Engineer: The target is a DUF721 domain-containing protein from a Deltaproteobacteria bacterium.

Target sequence: MNSIEVDDRLRHWANAKALPPADVQKWLAMSEPGRTWLLEIAENLKMHTGQFIVILALLEEIAIREGQDIGEILACPSLRRVLNSAGSGPGRARALIDELRARRYPRLKLASERLAQAVAAIKLPPGIRIVLPRDLASDEVRVEIVAHGSAKMEQLLACLMAKSREIIRLAAMLGGADGGLEVE

Starting minibinder: MTPEQREQIARNRAIYRRLQERVEAGRSVGLARLAKLFRILLFPYTPPDLDRKVEALVAEIERRRAQ

Predicted starting complex, target first:
């Protein structure tokens, strides 16, 4: 596909999705490989405008921090594997965003994985779920209990109390002893 | 540099100062606060002086957590 055909389809997709003019200009300013690869992603994954804007921002930030062209980033084998995987367009779009976030924030991904492993180690029964904040953006630890009937609720509450030390340790891992994550 | 970027740098300096004070006071730093420092390091327009300070603070926090 030649550059003129790519740019025509890019503008068509952007118009159909009501992509903001500033984002269209960022896309058109890319090298030819960057414009082409991103168009293939946009068309094949059937992304919402919001998902596309997130991907564009992540690509720009990675390019700045790593000193790479966006076309080179998109040619990366790990990203190509996600794009060529089995699955729905929306599922692959989410996986692409996750992969870009992992590349953008490797320390954050490692910290999130450590917390997820700590939750898994508690071995909570079905009906109790710990929900951790996305991207470690808060120190909130949410515990959800879903029980049908008072006997089941009593059983789940007893299990929760039996695991209290592990849950308290998890809260300390995330927020420290005194919490108070304030405005920062 | 845009006004938005300049404002974010100012916010990031305030985050650094608060966490440095917390560490100097010997108070605990959990992963959520450590993540704030990671975000400063990954902000594309972080000034070099702030970048060095935040890296040093992360290293100190990680050292204390390893004890």

All structures and binding effects here are predicted by computer, not measured.

In the first round, would the binder's R27Y/A35M variant be a stronger or a weaker candidate?

Analyst: Weaker, the prediction says, so the starting design remains the baseline. Binder loop residue R27 forms a salt bridge with target D178, and A35, in helix 2, rests against target L136. The variant cannot be placed reliably, so lost charge and added bulk are both only suspects.

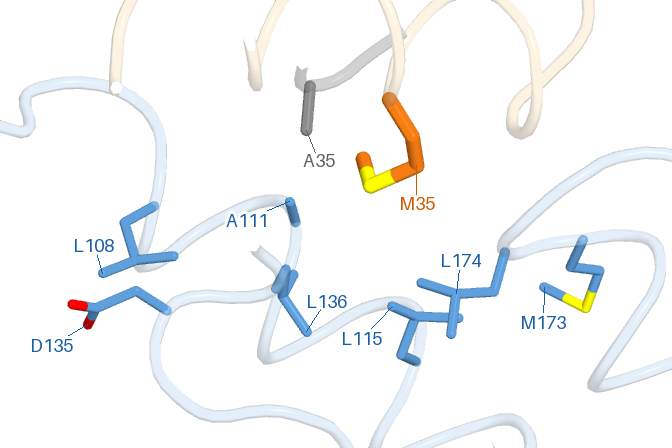
A35M near target L136 and L174, with the old side chain gray, the new one orange and target residues blue. Each close-up shows one of several predicted models, with close polar atoms joined by dashes; a bond that most other predictions lack is treated as absent in the text.

Engineer: True or false: L42F/E55A strengthens binding.

Analyst: True, predicted binding improves, making this the baseline. Loop residue 42 leaves target R104 and Y105 to lie against target R65, whose long side chain may suit an aromatic ring. In helix 3, E55A gives up a salt bridge to target R107, while binder R65 moves away from the like-charged target R114. Neither mutation can be credited alone.

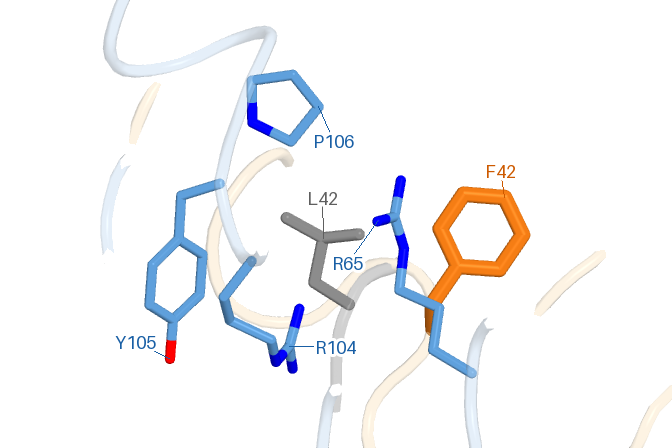
L42F with target R65, R104 and Y105.

Engineer: Briefly: K36R/R65I and binding?

Analyst: Impairs it badly in the model. K36, in helix 2, lies against target L181, but the variant binds in a different pose, with R36 pairing with target E60 near the like-charged K26. Binder position 65 loses only a glancing contact with target M173.

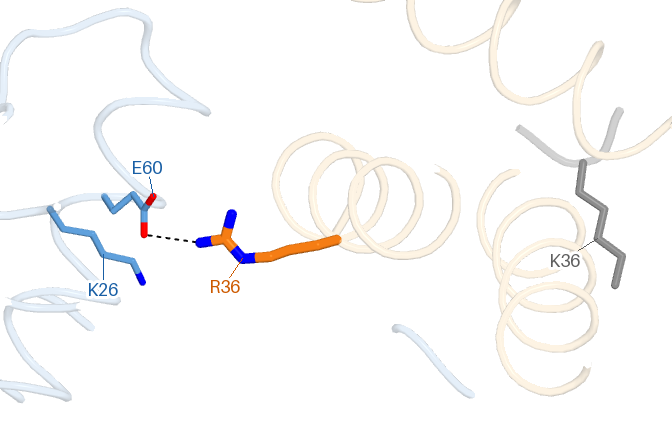
K36R with target K26 and E60, the old binder overlaid on the new pose.

Engineer: Classify R27H/P44N for affinity: enhancing, neutral or detrimental?

Analyst: Strongly detrimental, as predicted. Histidine, shorter than arginine and mostly uncharged, only grazes target D178, so the salt bridge goes. In the later loop, P44 sits against target E61 and I64; asparagine keeps I64 and hydrogen-bonds to the E61 backbone. That bond apparently cannot offset the lost charge pair or proline's rigidity.

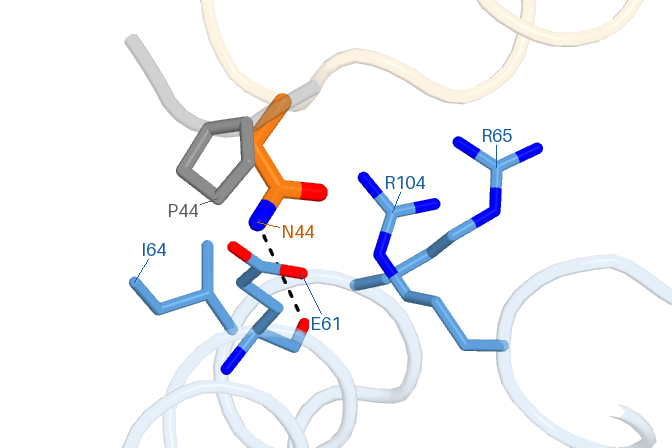
P44N with target E61 and I64.

Engineer: Would A32E/F38Y make a stronger or a weaker candidate?

Analyst: Much weaker, by prediction, with no dependable pose. In the baseline's helix 2, A32 nestles against target D139 and L174, hydrogen-bonding backbone to backbone with the latter, and F38 leans on target R107. Glutamate could crowd that spot and repel D139, though tyrosine's hydroxyl may also matter.

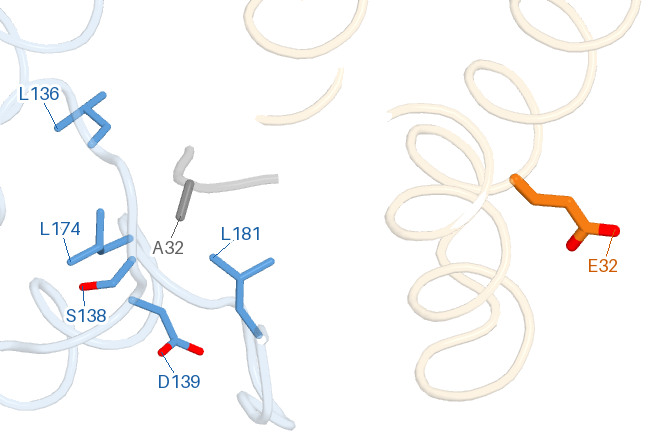
A32E near target D139 and L174, overlaid on the earlier design's pose.

Engineer: True or false: L31W/A35L strengthens binding.

Analyst: False; modelled binding gets far weaker and the placement becomes uncertain. L31, in helix 2, touches target L115 and M173 and makes backbone hydrogen bonds with M173 and L174. Enlarging both it and A35 may hold the helix too far out for those bonds.

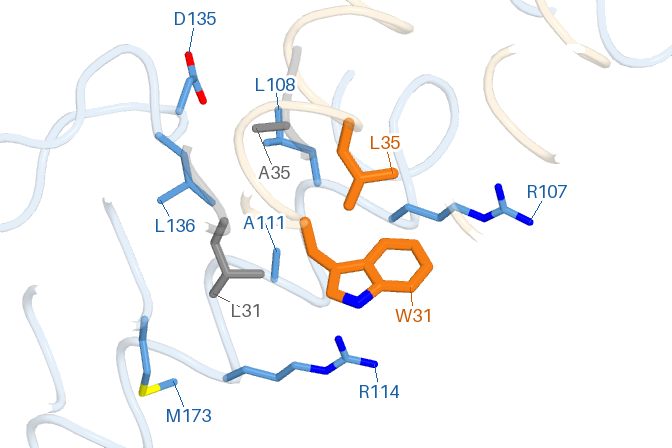
L31W/A35L near target L136 and M173, overlaid on the earlier design's pose.

Engineer: What does R39K/F43L do to binding?

Analyst: Improves it, predictions suggest, and becomes the baseline. In helix 2, K39 keeps arginine's hydrogen bond to the target D135 backbone and adds contact with target Y105. Loop residue 43, which only brushed target R104, now settles against E61. Binder F42 also reaches target I64, and binder V58 and E62 engage target R107, though P44 leaves E61. The slimmer side chains may let this region seat better.

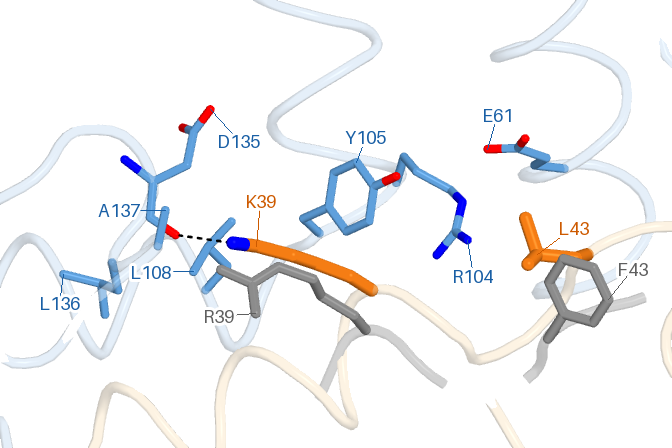
R39K/F43L with target E61, R104, Y105 and D135.

Engineer: Is R11K/A55E enhancing, neutral or detrimental?

Analyst: Enhancing for computed affinity, so both mutations join the baseline. Position 11, in helix 1, has no lasting target contact either way. Restoring E55 recovers its salt bridge with target R107, displacing the binder's V58 and E62 contacts, and K39 gains target L108. The charge pair is the likelier cause, though it is not isolated.

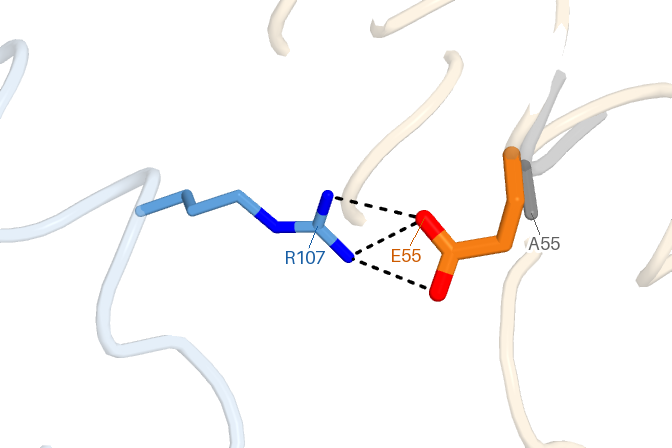
A55E with target R107.

Engineer: Would F42H/P44H be stronger or weaker?

Analyst: Weaker, the model suggests. H42 keeps target R65 but loses I64. H44 keeps I64 and trades contact with target E60 for a hydrogen bond to E61. Binder L43 and L31 also lose target E61 and A111, respectively. Nonpolar packing seems worth more here than the new bond.

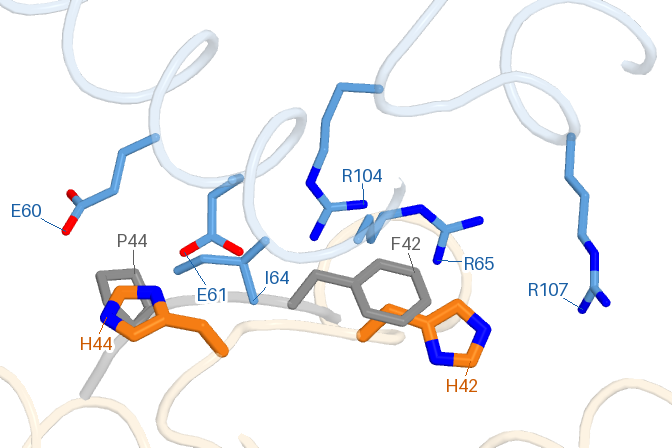
F42H/P44H with target E60, E61, I64 and R65.

Engineer: True or false: F42N/V58A strengthens binding.

Analyst: False; predicted binding falls sharply, and no clear pose emerges. A small, polar asparagine probably cannot cover target I64 and R65 as phenylalanine does. V58 only skims target R107, but shrinking it could unsettle helix 3.

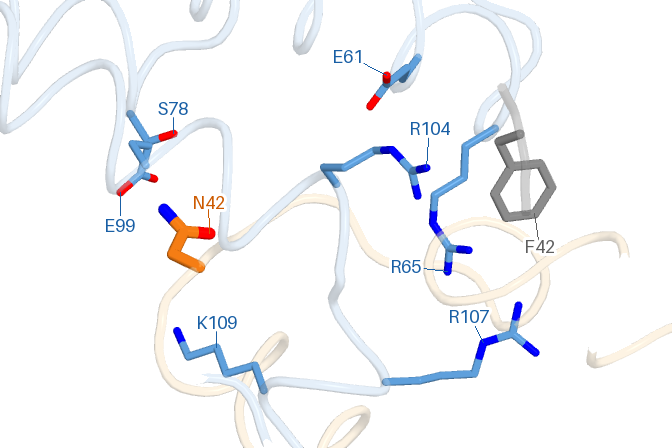
F42N near target E61 and R65, overlaid on the earlier design's pose.

Engineer: Briefly: G30F/F42K and binding?

Analyst: Expected to impair it severely, with the pose left unresolved. Binder loop residue G30 lightly touches the target from A172 to G176, where a ring may not fit. Lysine at 42 would also bring positive charge beside target R65.

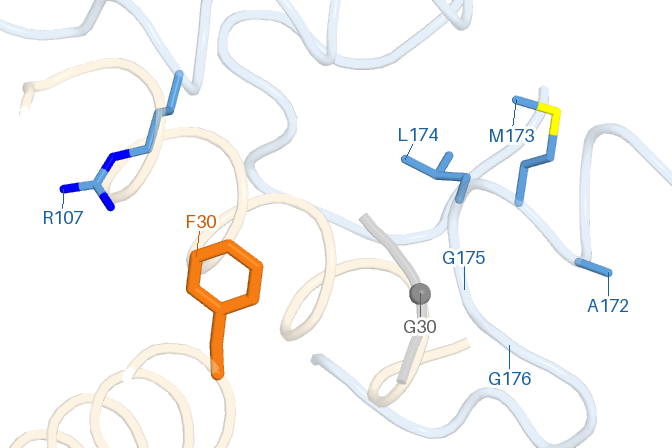
G30F near target A172 to G176, overlaid on the earlier design's pose.

Engineer: How would you classify R22K/F42M?

Analyst: Highly detrimental to predicted affinity. R22, in helix 1, forms salt bridges with target D178 and E184; lysine holds neither, perhaps lacking arginine's reach and forked tip. M42 keeps target R65 but not I64, and L43 leaves target E61. Binder R33 exchanges target G179 and L181 for a salt bridge with E182.

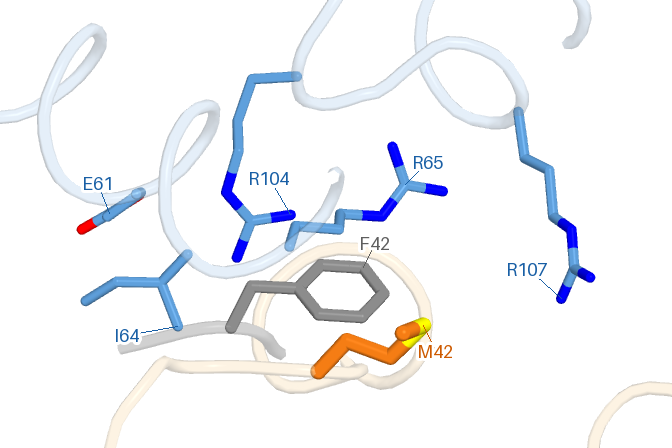
F42M with target E61, I64 and R65.

Engineer: Is K39R/F42D a stronger or a weaker candidate?

Analyst: Weaker, as modelled. R39 retains the hydrogen bond to target D135 but loses lysine's packing against L108 and D135. D42 gains a salt bridge with target R65, yet its I64 contact goes, as does L43's with target E61. Complementary charge apparently does not repay the lost packing.

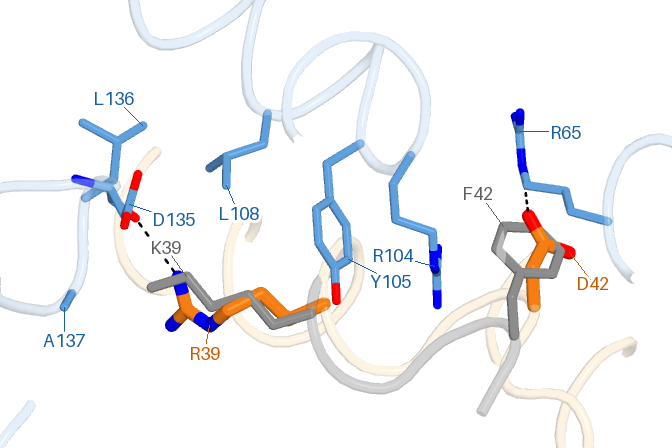
K39R/F42D with target R65, L108 and D135.

Engineer: True or false: A35Y/F38Y strengthens binding.

Analyst: False; computed binding is far weaker. Y35 spreads beyond target L136 onto Y105, L108 and D135. Y38 keeps target R107, swaps L108 for Y105, and makes a backbone hydrogen bond to R104. But binder K39 loses its hold on L108 and D135, suggesting that the new contacts displace more useful ones.

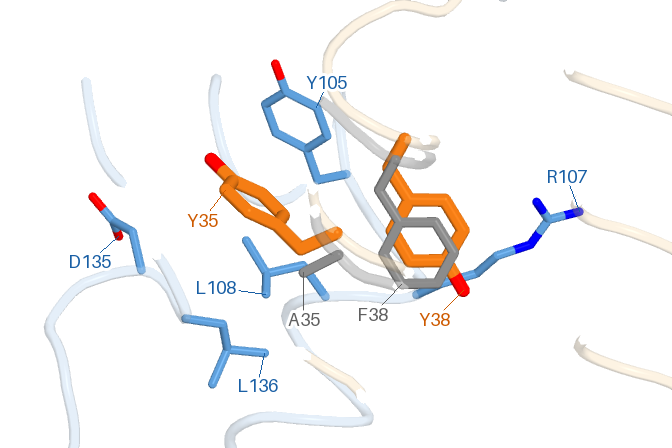
A35Y/F38Y with target Y105, R107, L108, D135 and L136.

Engineer: And the effect of R27H/G30W on binding?

Analyst: A large predicted loss, without a trustworthy pose. Histidine probably forfeits the salt bridge to target D178 again, and tryptophan puts bulk where glycine skirts target A172 to G176.

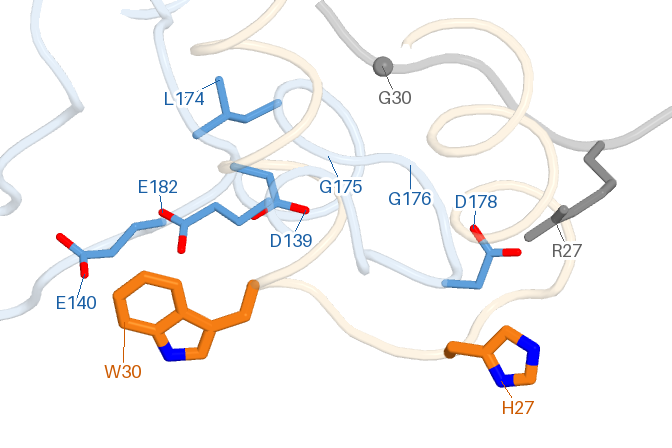
R27H/G30W near target G175, G176 and D178, overlaid on the earlier design's pose.

Engineer: Which design comes out best overall?

Analyst: The round eight baseline, carrying R11K/R39K/L42F/F43L with E55 restored. It is predicted to bind far better than the start, with a confidently modelled interface.

Final sequence: MTPEQREQIAKNRAIYRRLQERVEAGRSVGLARLAKLFKILFLPYTPPDLDRKVEALVAEIERRRAQ

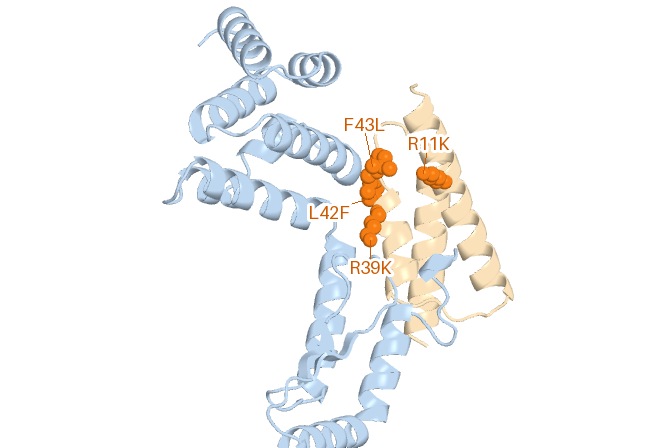
The final complex, with the target pale blue, the binder pale orange and changed side chains as orange spheres.

Engineer: What does this target want from a binder?

Analyst: The predictions favor binder arginines at 22 and 27 facing target D178, with R22 also reaching E184, and glutamate at 55 facing target R107. They favor small residues at 30, 32 and 35, with L31 and A32 bonded to the target backbone around L174. Binder K36 lies against target L181, F38 against R107 and L108, and K39 against L108 and D135. The nonpolar binder loop of F42, L43 and P44 covers the target helix bearing E60, E61, I64 and R65.

They disfavor bulk at 30, 31 or 35, acid at 32, replacing arginine 22 or 27, and polar residues or methionine in place of F42, or polar residues in place of P44. Since mutations came in pairs, each single-position preference remains an inference.